# Mutations in a minibinder against ferredoxin

The target is ferredoxin from Actinomycetes.

Target sequence: MKVTVDEERCCGAGTCVLLAPDVFDQREDDGIVLLLDEHPGEELHATVREAATVCPGAAISLEDNS

Starting binder sequence: SKPIRNAVLKIIRINEKGEITKDIIRDIIKENVKSLEAFKMFAKAFGELFREFREEARGDPERIKRLIRLSKLFVKAGREVKRELEVAEHN

Folding the sequences together gives this model.
């Protein structure tokens, strides 16, 4: 799984950080998403998909490695 | 659900009055969320309402700064509740 973020779509709500703190963080000044782990291990995949689904700006994109 | 949405609105309205704290947010979450499933519903409702209020605040940088501060408090409070729910479901 490869994770990418679109900072222009992010509204700074922090839901991705809350749901997947090992993969996402928030910038101090504007709350915009910071990607901590571009290739999370399989144990994190369900949590990352959930964060992408919940994101109010649809800022998180996932590419499955099949 | 209507109770979860109302709880999120309460958080945002308290923040607009300048009265919100991490502990107030945590207590409101705990009153309305008793499972990890409900926690995810709460996070989703917060995100949706946050986006709505941020759009309304367009062109008002001070209002946006207060909303961003709120999102950070929400994350801190939510992590505490999530940890407690994970311990409870493990037991």
């Amino acid at each position: 799984m490869k994770v990418t973020v679109d900072e222009e779509r992010c509204c700074g709500a922090g839901t991705c950080v809350l749901l997947a703190p090992d993969v996402f963080d928030q910038r101090e000044d504007d709350g915009i998403v910071l990607l901590l782990d571009e290739h999370p291990g399989e144990e994190l995949h369900a949590t990352v998909r959930e964060a992408a689904t919940v994101c109010p700006g649809a800022a998180i994109s996932l590419e499955d490695n099949s | 659900s209507k109770p979860i949405r109302n709880a999120v609105l309460k958080i945002i309205r308290i923040n607009e009055k300048g009265e919100i704290t991490k502990d107030i947010i945590r207590d409101i979450i705990k009153e309305n969320v008793k499972s990890l499933e409900a926690f995810k519903m709460f996070a989703k409702a917060f995100g949706e309402l946050f986006r709505e209020f941020r759009e309304e605040a367009r062109g008002d940088p001070e209002r946006i700064k207060r909303l961003i501060r709120l999102s950070k408090l929400f994350v801190k409070a939510g992590r505490e509740v999530k940890r407690e729910l994970e311990v409870a479901e493990h037991n």

All structures and effects described here are computed predictions, and real binding may differ.

## V75G

The first candidate, V75G, is a much poorer predicted binder than the starting design, which remains the reference. On binder helix 4, V75 rests against target G14 and V17. With glycine there, the binder has no reliable placement on the target. Glycine probably costs both nonpolar contact and helix stability.

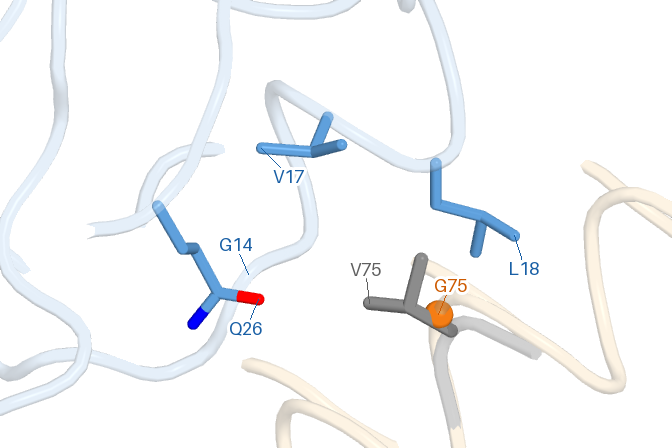
V75G beside target G14, V17 and L18, with the old side chain in gray, the new residue in orange and the target in blue. Dashes in these pictures mark polar contacts in a single prediction; the discussion ignores those that don't recur across predictions.

## G47Q

G47Q, on helix 3, is predicted to weaken binding greatly and is dropped. The glycine only grazes target A13, T15 and P56, yet the glutamine variant cannot be positioned with confidence. The likely explanation is that the helix passes too close to the target here to admit a long side chain.

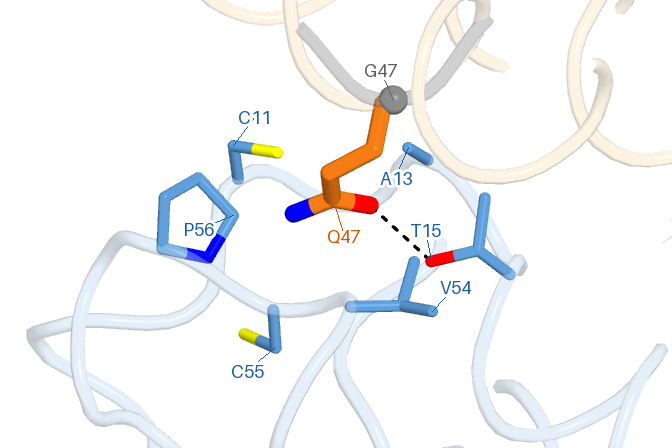
G47Q among target A13, T15, V54 and P56.

## A43R

With A43R, the modelled interaction gets much weaker, so alanine stays. This helix 3 residue lightly touches target T15, L18, L19 and V54. Arginine contacts the two leucines and forms a salt bridge with target E50, while binder R79 gains contact with target L18. However, binder K40 stops packing against target E50, and binder K82 loses its hydrogen bond to the target L19 backbone. A long, charged side chain seems to fit this largely nonpolar patch only by disturbing its neighbours.

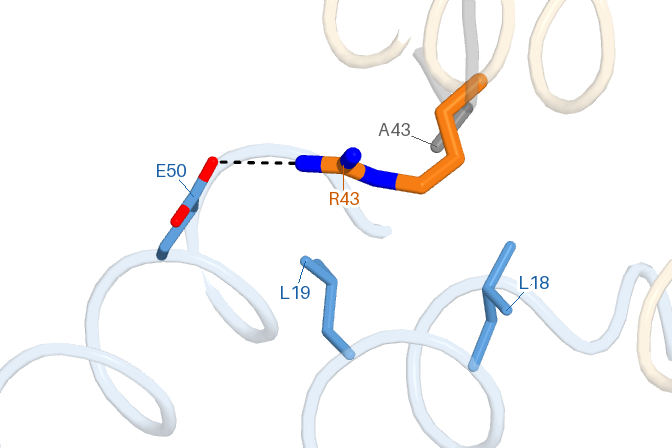
A43R with target L18, L19 and E50.

## K44L, F50Y and R54M

Together, K44L, F50Y and R54M leave predicted binding about the same, and none of these helix 3 mutations is kept. L44 settles against target V54, which the lysine only brushes, and Y50 preserves the phenylalanine's contacts with target C11, G12 and A13. M54 gives up the arginine's hydrogen bond to the target C11 backbone and most of its contact there. Gains and losses may cancel, or each may be small.

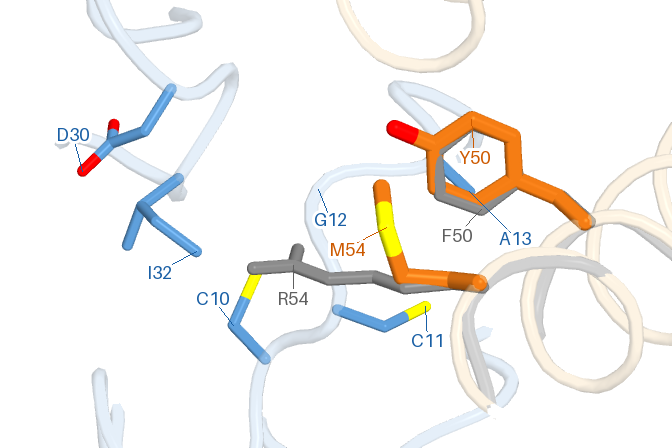
F50Y and R54M near target C11, G12 and A13.

## F50H

F50H makes a poorer predicted binder and is set aside. Phenylalanine covers target loop residues C11, G12 and A13, whereas histidine retains only A13. Binder K82 also loses its hydrogen bond to target L19. The smaller, more polar ring appears to cover this loop less well.

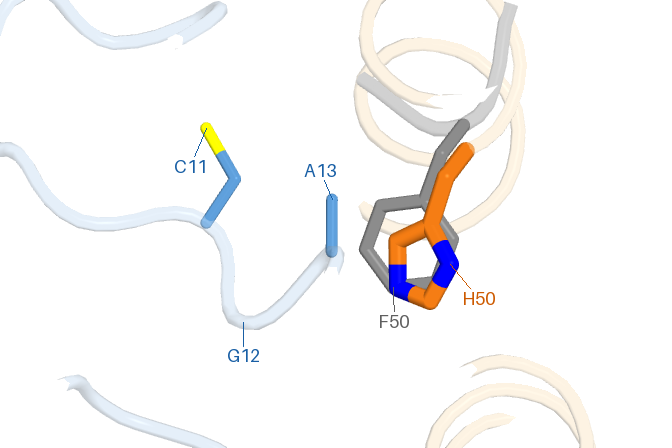
F50H against target C11, G12 and A13.

## K72F

K72F is predicted to strengthen binding, and this candidate becomes the reference. The lysine, on helix 4, touches target E28 and hydrogen bonds to its backbone. Phenylalanine forgoes that bond but lies across target Q26, E28 and G31. Even polar residues offer methylene groups and flat peptide units to a ring, and the broader contact plausibly outweighs the lost bond.

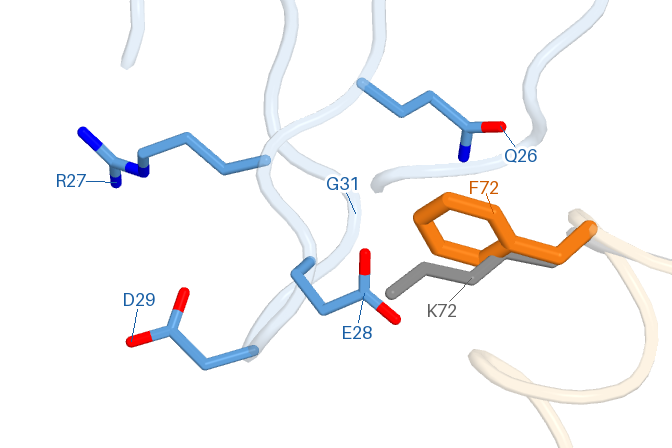
K72F beside target Q26, E28 and G31.

## R54K

The modelled interaction gets stronger with R54K, which joins F72 in the reference. Arginine and lysine both lie against target C11 and donate a hydrogen bond to its backbone. Both are also positively charged, and the contacts do not explain the preference.

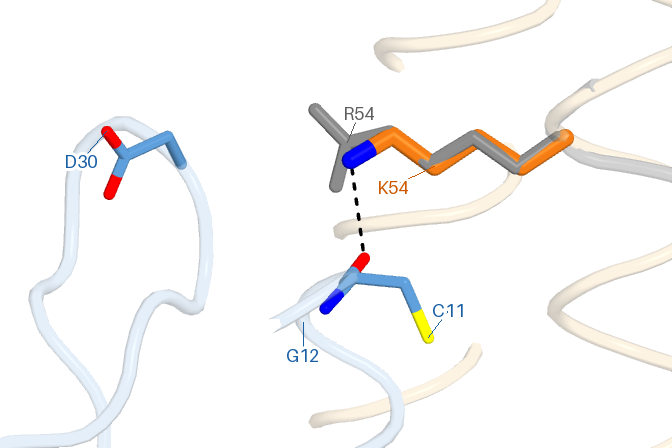
R54K with target C11, G12 and D30.

## R51M, S71N and F72K

The candidate combining R51M, S71N and F72K is a far poorer predicted binder, leaving the reference unchanged. On helix 3, M51 keeps the arginine's contacts with target C11 and P56. On helix 4, N71 keeps the serine's hydrogen bonds to target Q26 and the G12 backbone, and adds one to the A13 backbone. K72 forms a salt bridge and a backbone hydrogen bond with target E28 but loses target Q26 and G31. Binder K54 also stops packing against target C11. The extra polar bonds evidently do not compensate, though the decline cannot be assigned to one mutation.

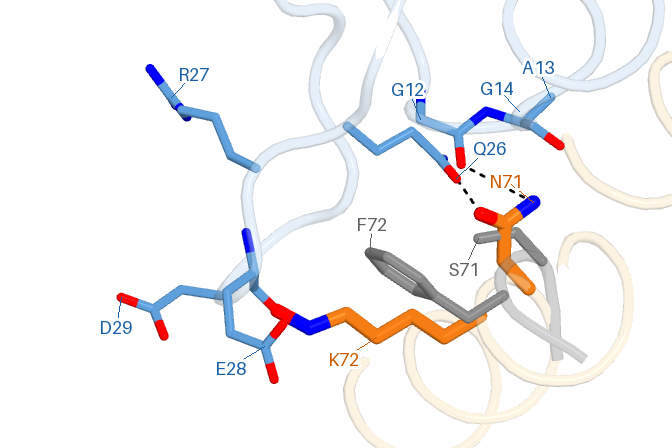
S71N and F72K near target G12, A13, Q26 and E28.

## F72K

On its own, F72K is predicted to weaken binding, so phenylalanine is retained. Lysine again trades the ring's broad contact for a salt bridge and hydrogen bond at target E28. Exposed charge pairs often yield little because water competes for both partners. The loss is smaller than in the triple mutant, suggesting that R51M, S71N or both add a cost there.

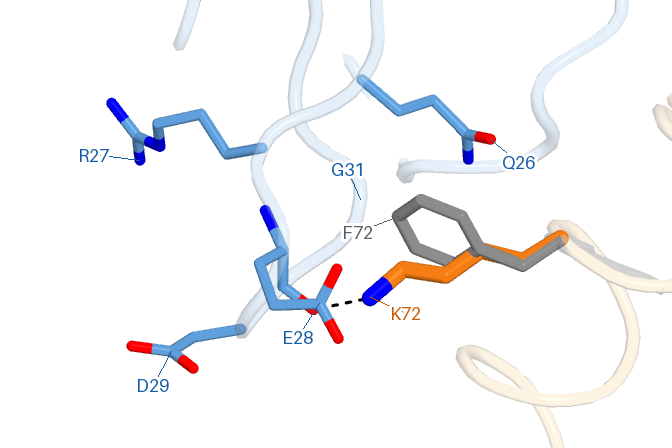
F72K beside target Q26, E28 and G31.

## E48D

E48D has no clear effect on predicted binding and is not adopted. Either acidic side chain on helix 3 merely skims target P56, so shortening it changes little.

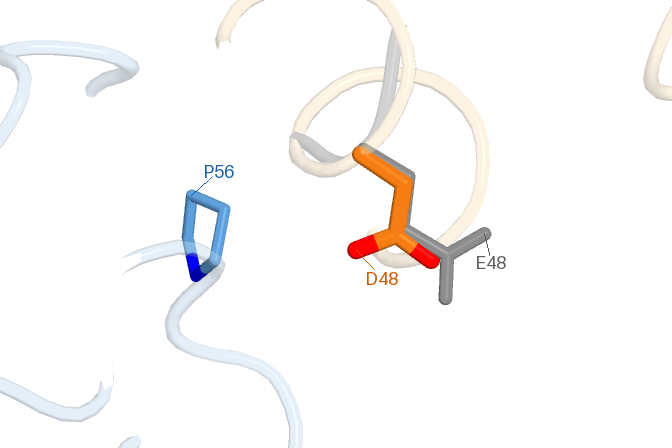
E48D near target P56.

## F50H, F72Y and K82Q

Combining F50H, F72Y and K82Q makes the modelled interaction much weaker, and all three are discarded. H50 again loses target C11 and G12, while Y72 holds target Q26 and E28 but loses G31. On helix 4, K82 only brushes target L18 and L19 in the reference, and glutamine brushes L18 alone. Binder K54 no longer packs against target C11. Thinner coverage of both target loops may be responsible, consistent with the earlier cost of F50H alone.

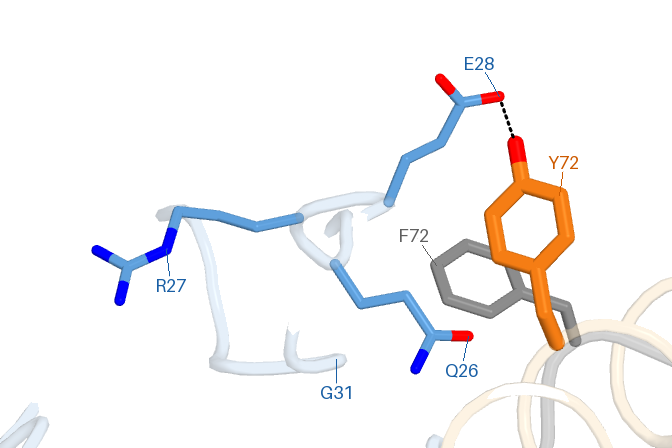
F72Y with target Q26, R27, E28 and G31.

## F72Y

F72Y alone gives a poorer predicted binder, and the reference stands. Tyrosine matches the phenylalanine's contacts with target Q26, E28 and G31, and adds hydrogen bonds to the target backbone at R27 and E28. These contacts do not account for the decline. One possibility is that stripping water from the hydroxyl costs more than its new bonds return.

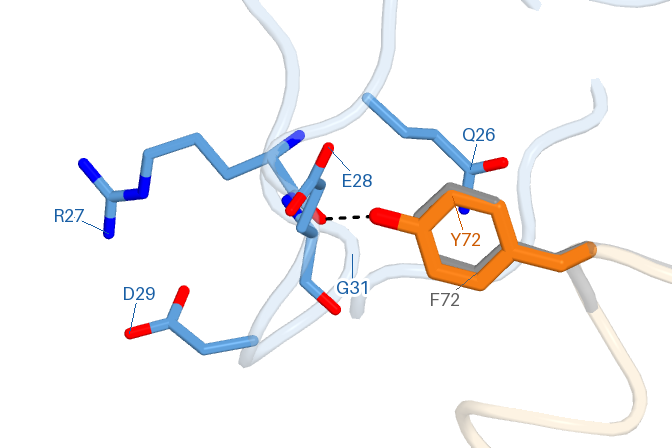
F72Y alongside target Q26, R27, E28, D29 and G31.

## K40L, A43V and E48D

The candidate carrying K40L, A43V and E48D is a better predicted binder and becomes the reference. On helix 3, L40 gives up the lysine's salt bridge with target E50 but still touches that residue and also reaches target L19 and V54. V43 sits against target T15, L18 and L19, where alanine makes only faint contact. D48 still skims target P56. Fuller nonpolar packing against the target helices is the likely benefit, although the contributions of L40 and V43 cannot be separated.

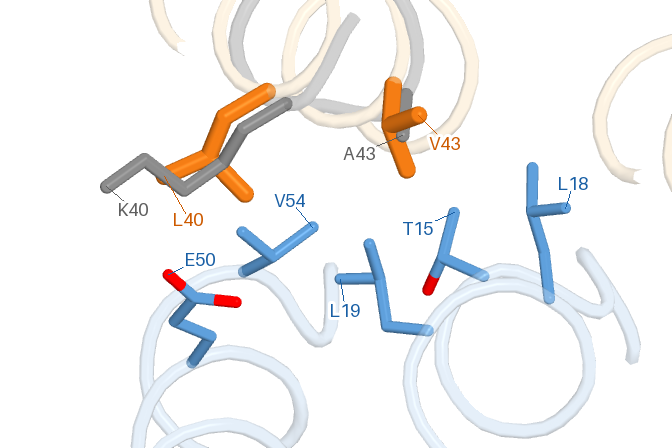
A43V and K40L against target T15, L18, L19, E50 and V54.

## D48E

Restoring glutamate with D48E leaves the modelled interaction essentially unchanged, and D48 stays. Contact with target P56 remains marginal. This points to K40L, A43V or the pair as the source of the preceding gain.

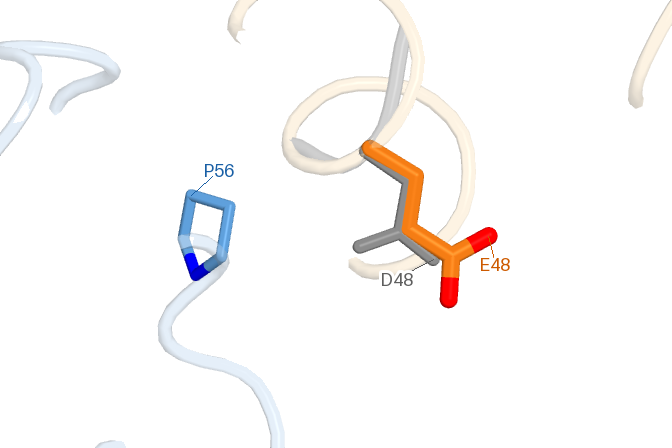
D48E near target P56.

## V43Y

V43Y is predicted to weaken binding sharply and is not kept. Tyrosine retains target L18 and L19, reaches V54 and hydrogen bonds to E50, but loses T15. Binder L40 also loses target L19, while binder R79 gains target P21. As with arginine, a large residue at position 43 appears to crowd the site and displace neighbouring contacts.

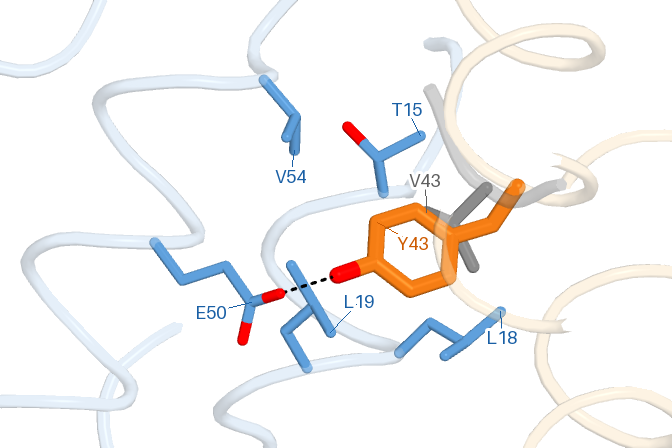
V43Y among target T15, L18, L19, E50 and V54.

## F74Y

The modelled interaction gets weaker with F74Y, so helix 4 keeps this phenylalanine. Both rings touch target L18, but with tyrosine present, binder V43 loses its contact with that leucine. The added hydroxyl may unsettle the closely fitted nonpolar cluster.

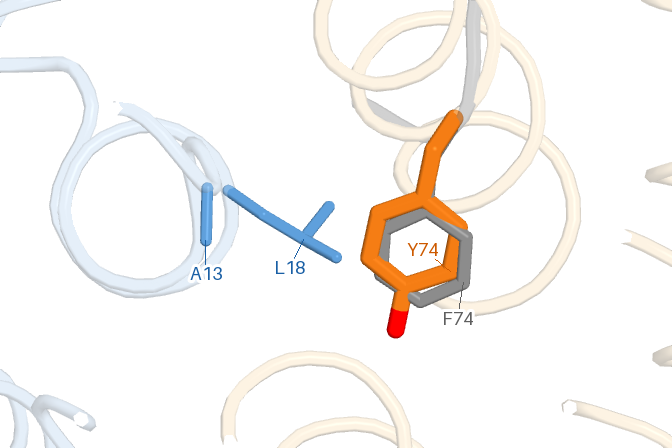
F74Y beside target A13 and L18.

## F50Y

F50Y yields a comparable predicted binder and is not carried forward. Tyrosine covers target C11, G12 and A13 just as phenylalanine does. Set beside the histidine result, this suggests that the position needs a six-membered ring's coverage and has room for a hydroxyl.

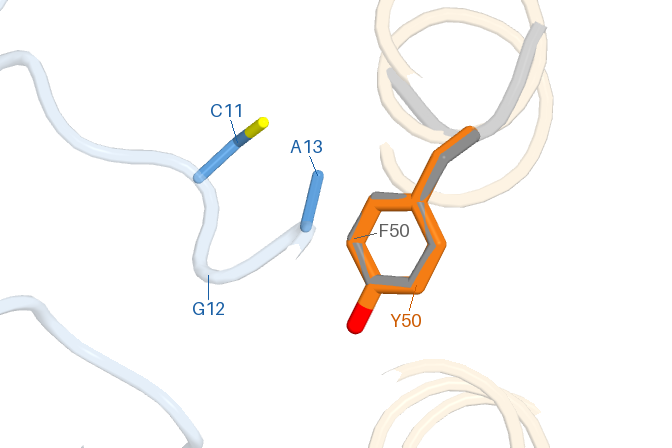
F50Y against target C11, G12 and A13.

## R79M

Predicted binding holds about level with R79M, and arginine remains. From helix 4, methionine keeps the contact with target L18 and adds P21, while binder K82 gains a hydrogen bond to the target L18 backbone. The added contacts bring no evident advantage, and the charge at position 79 seems dispensable.

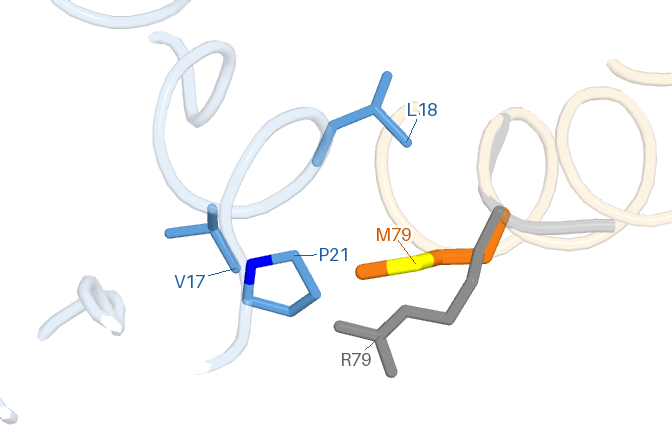
R79M near target V17, L18 and P21.

## K54I, I68R and R79W

K54I, I68R and R79W together produce a much poorer predicted binder, and none is retained. I54 loses the lysine's hydrogen bond to target C11 and scarcely reaches that residue. On helix 4, R68 keeps the isoleucine's contact with target D30 and adds a hydrogen bond to its backbone, while W79 touches target P21 as well as L18. The loss at C11 may contribute, but the earlier candidate containing R54M loses the same bond without a net penalty, so the cause is unresolved.

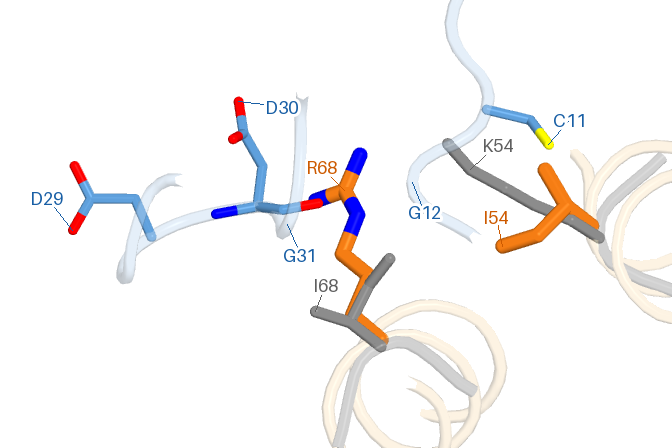
I68R and K54I with target C11, G12 and D30.

## The final design

The best design overall carries K40L, A43V, E48D, R54K and K72F. It is a far better predicted binder than the starting design, and its interface is modelled with confidence.

Final binder sequence: SKPIRNAVLKIIRINEKGEITKDIIRDIIKENVKSLEAFLMFVKAFGDLFREFKEEARGDPERIKRLIRLSFLFVKAGREVKRELEVAEHN

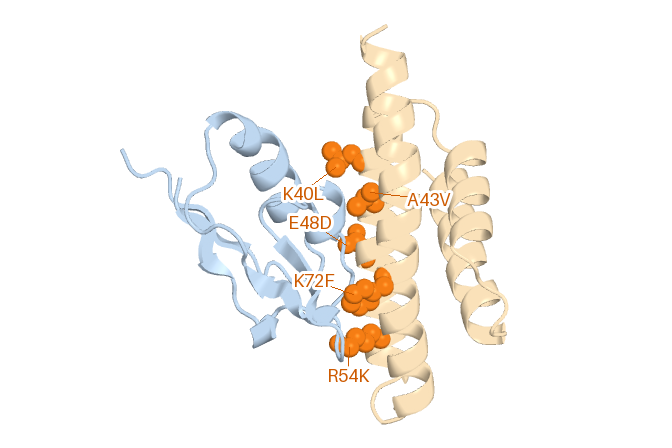
The whole final complex, with the target in pale blue, the binder in pale orange and side chains that differ from the start as orange spheres.

## What this target wants from a binder

The predictions favor closely fitted nonpolar side chains from binder helices 3 and 4 around target L18, L19 and their neighbours. Binder F39, L40, V43, F74 and V75 supply this surface. Leucine at 40 and a compact valine at 43 are favored as a pair, whereas arginine or tyrosine at 43, tyrosine at 74 and glycine at 75 are disfavored. Nearby, binder position 47 strongly prefers glycine to glutamine, probably for lack of room.

At the target loop from C11 to A13, the predictions favor phenylalanine or tyrosine over histidine at binder position 50, and lysine over arginine at 54. Binder R51 and S71 add packing and hydrogen bonds, though neither is varied alone. Across target Q26, E28 and G31, phenylalanine at binder position 72 is preferred to both lysine and tyrosine. Binder positions 48 and 79 tolerate the single substitutions tried.

Overall, predicted binding favors side chains that cover the surface without crowding it. An extra hydrogen bond or salt bridge is no dependable gain, especially when it comes at the expense of that fit.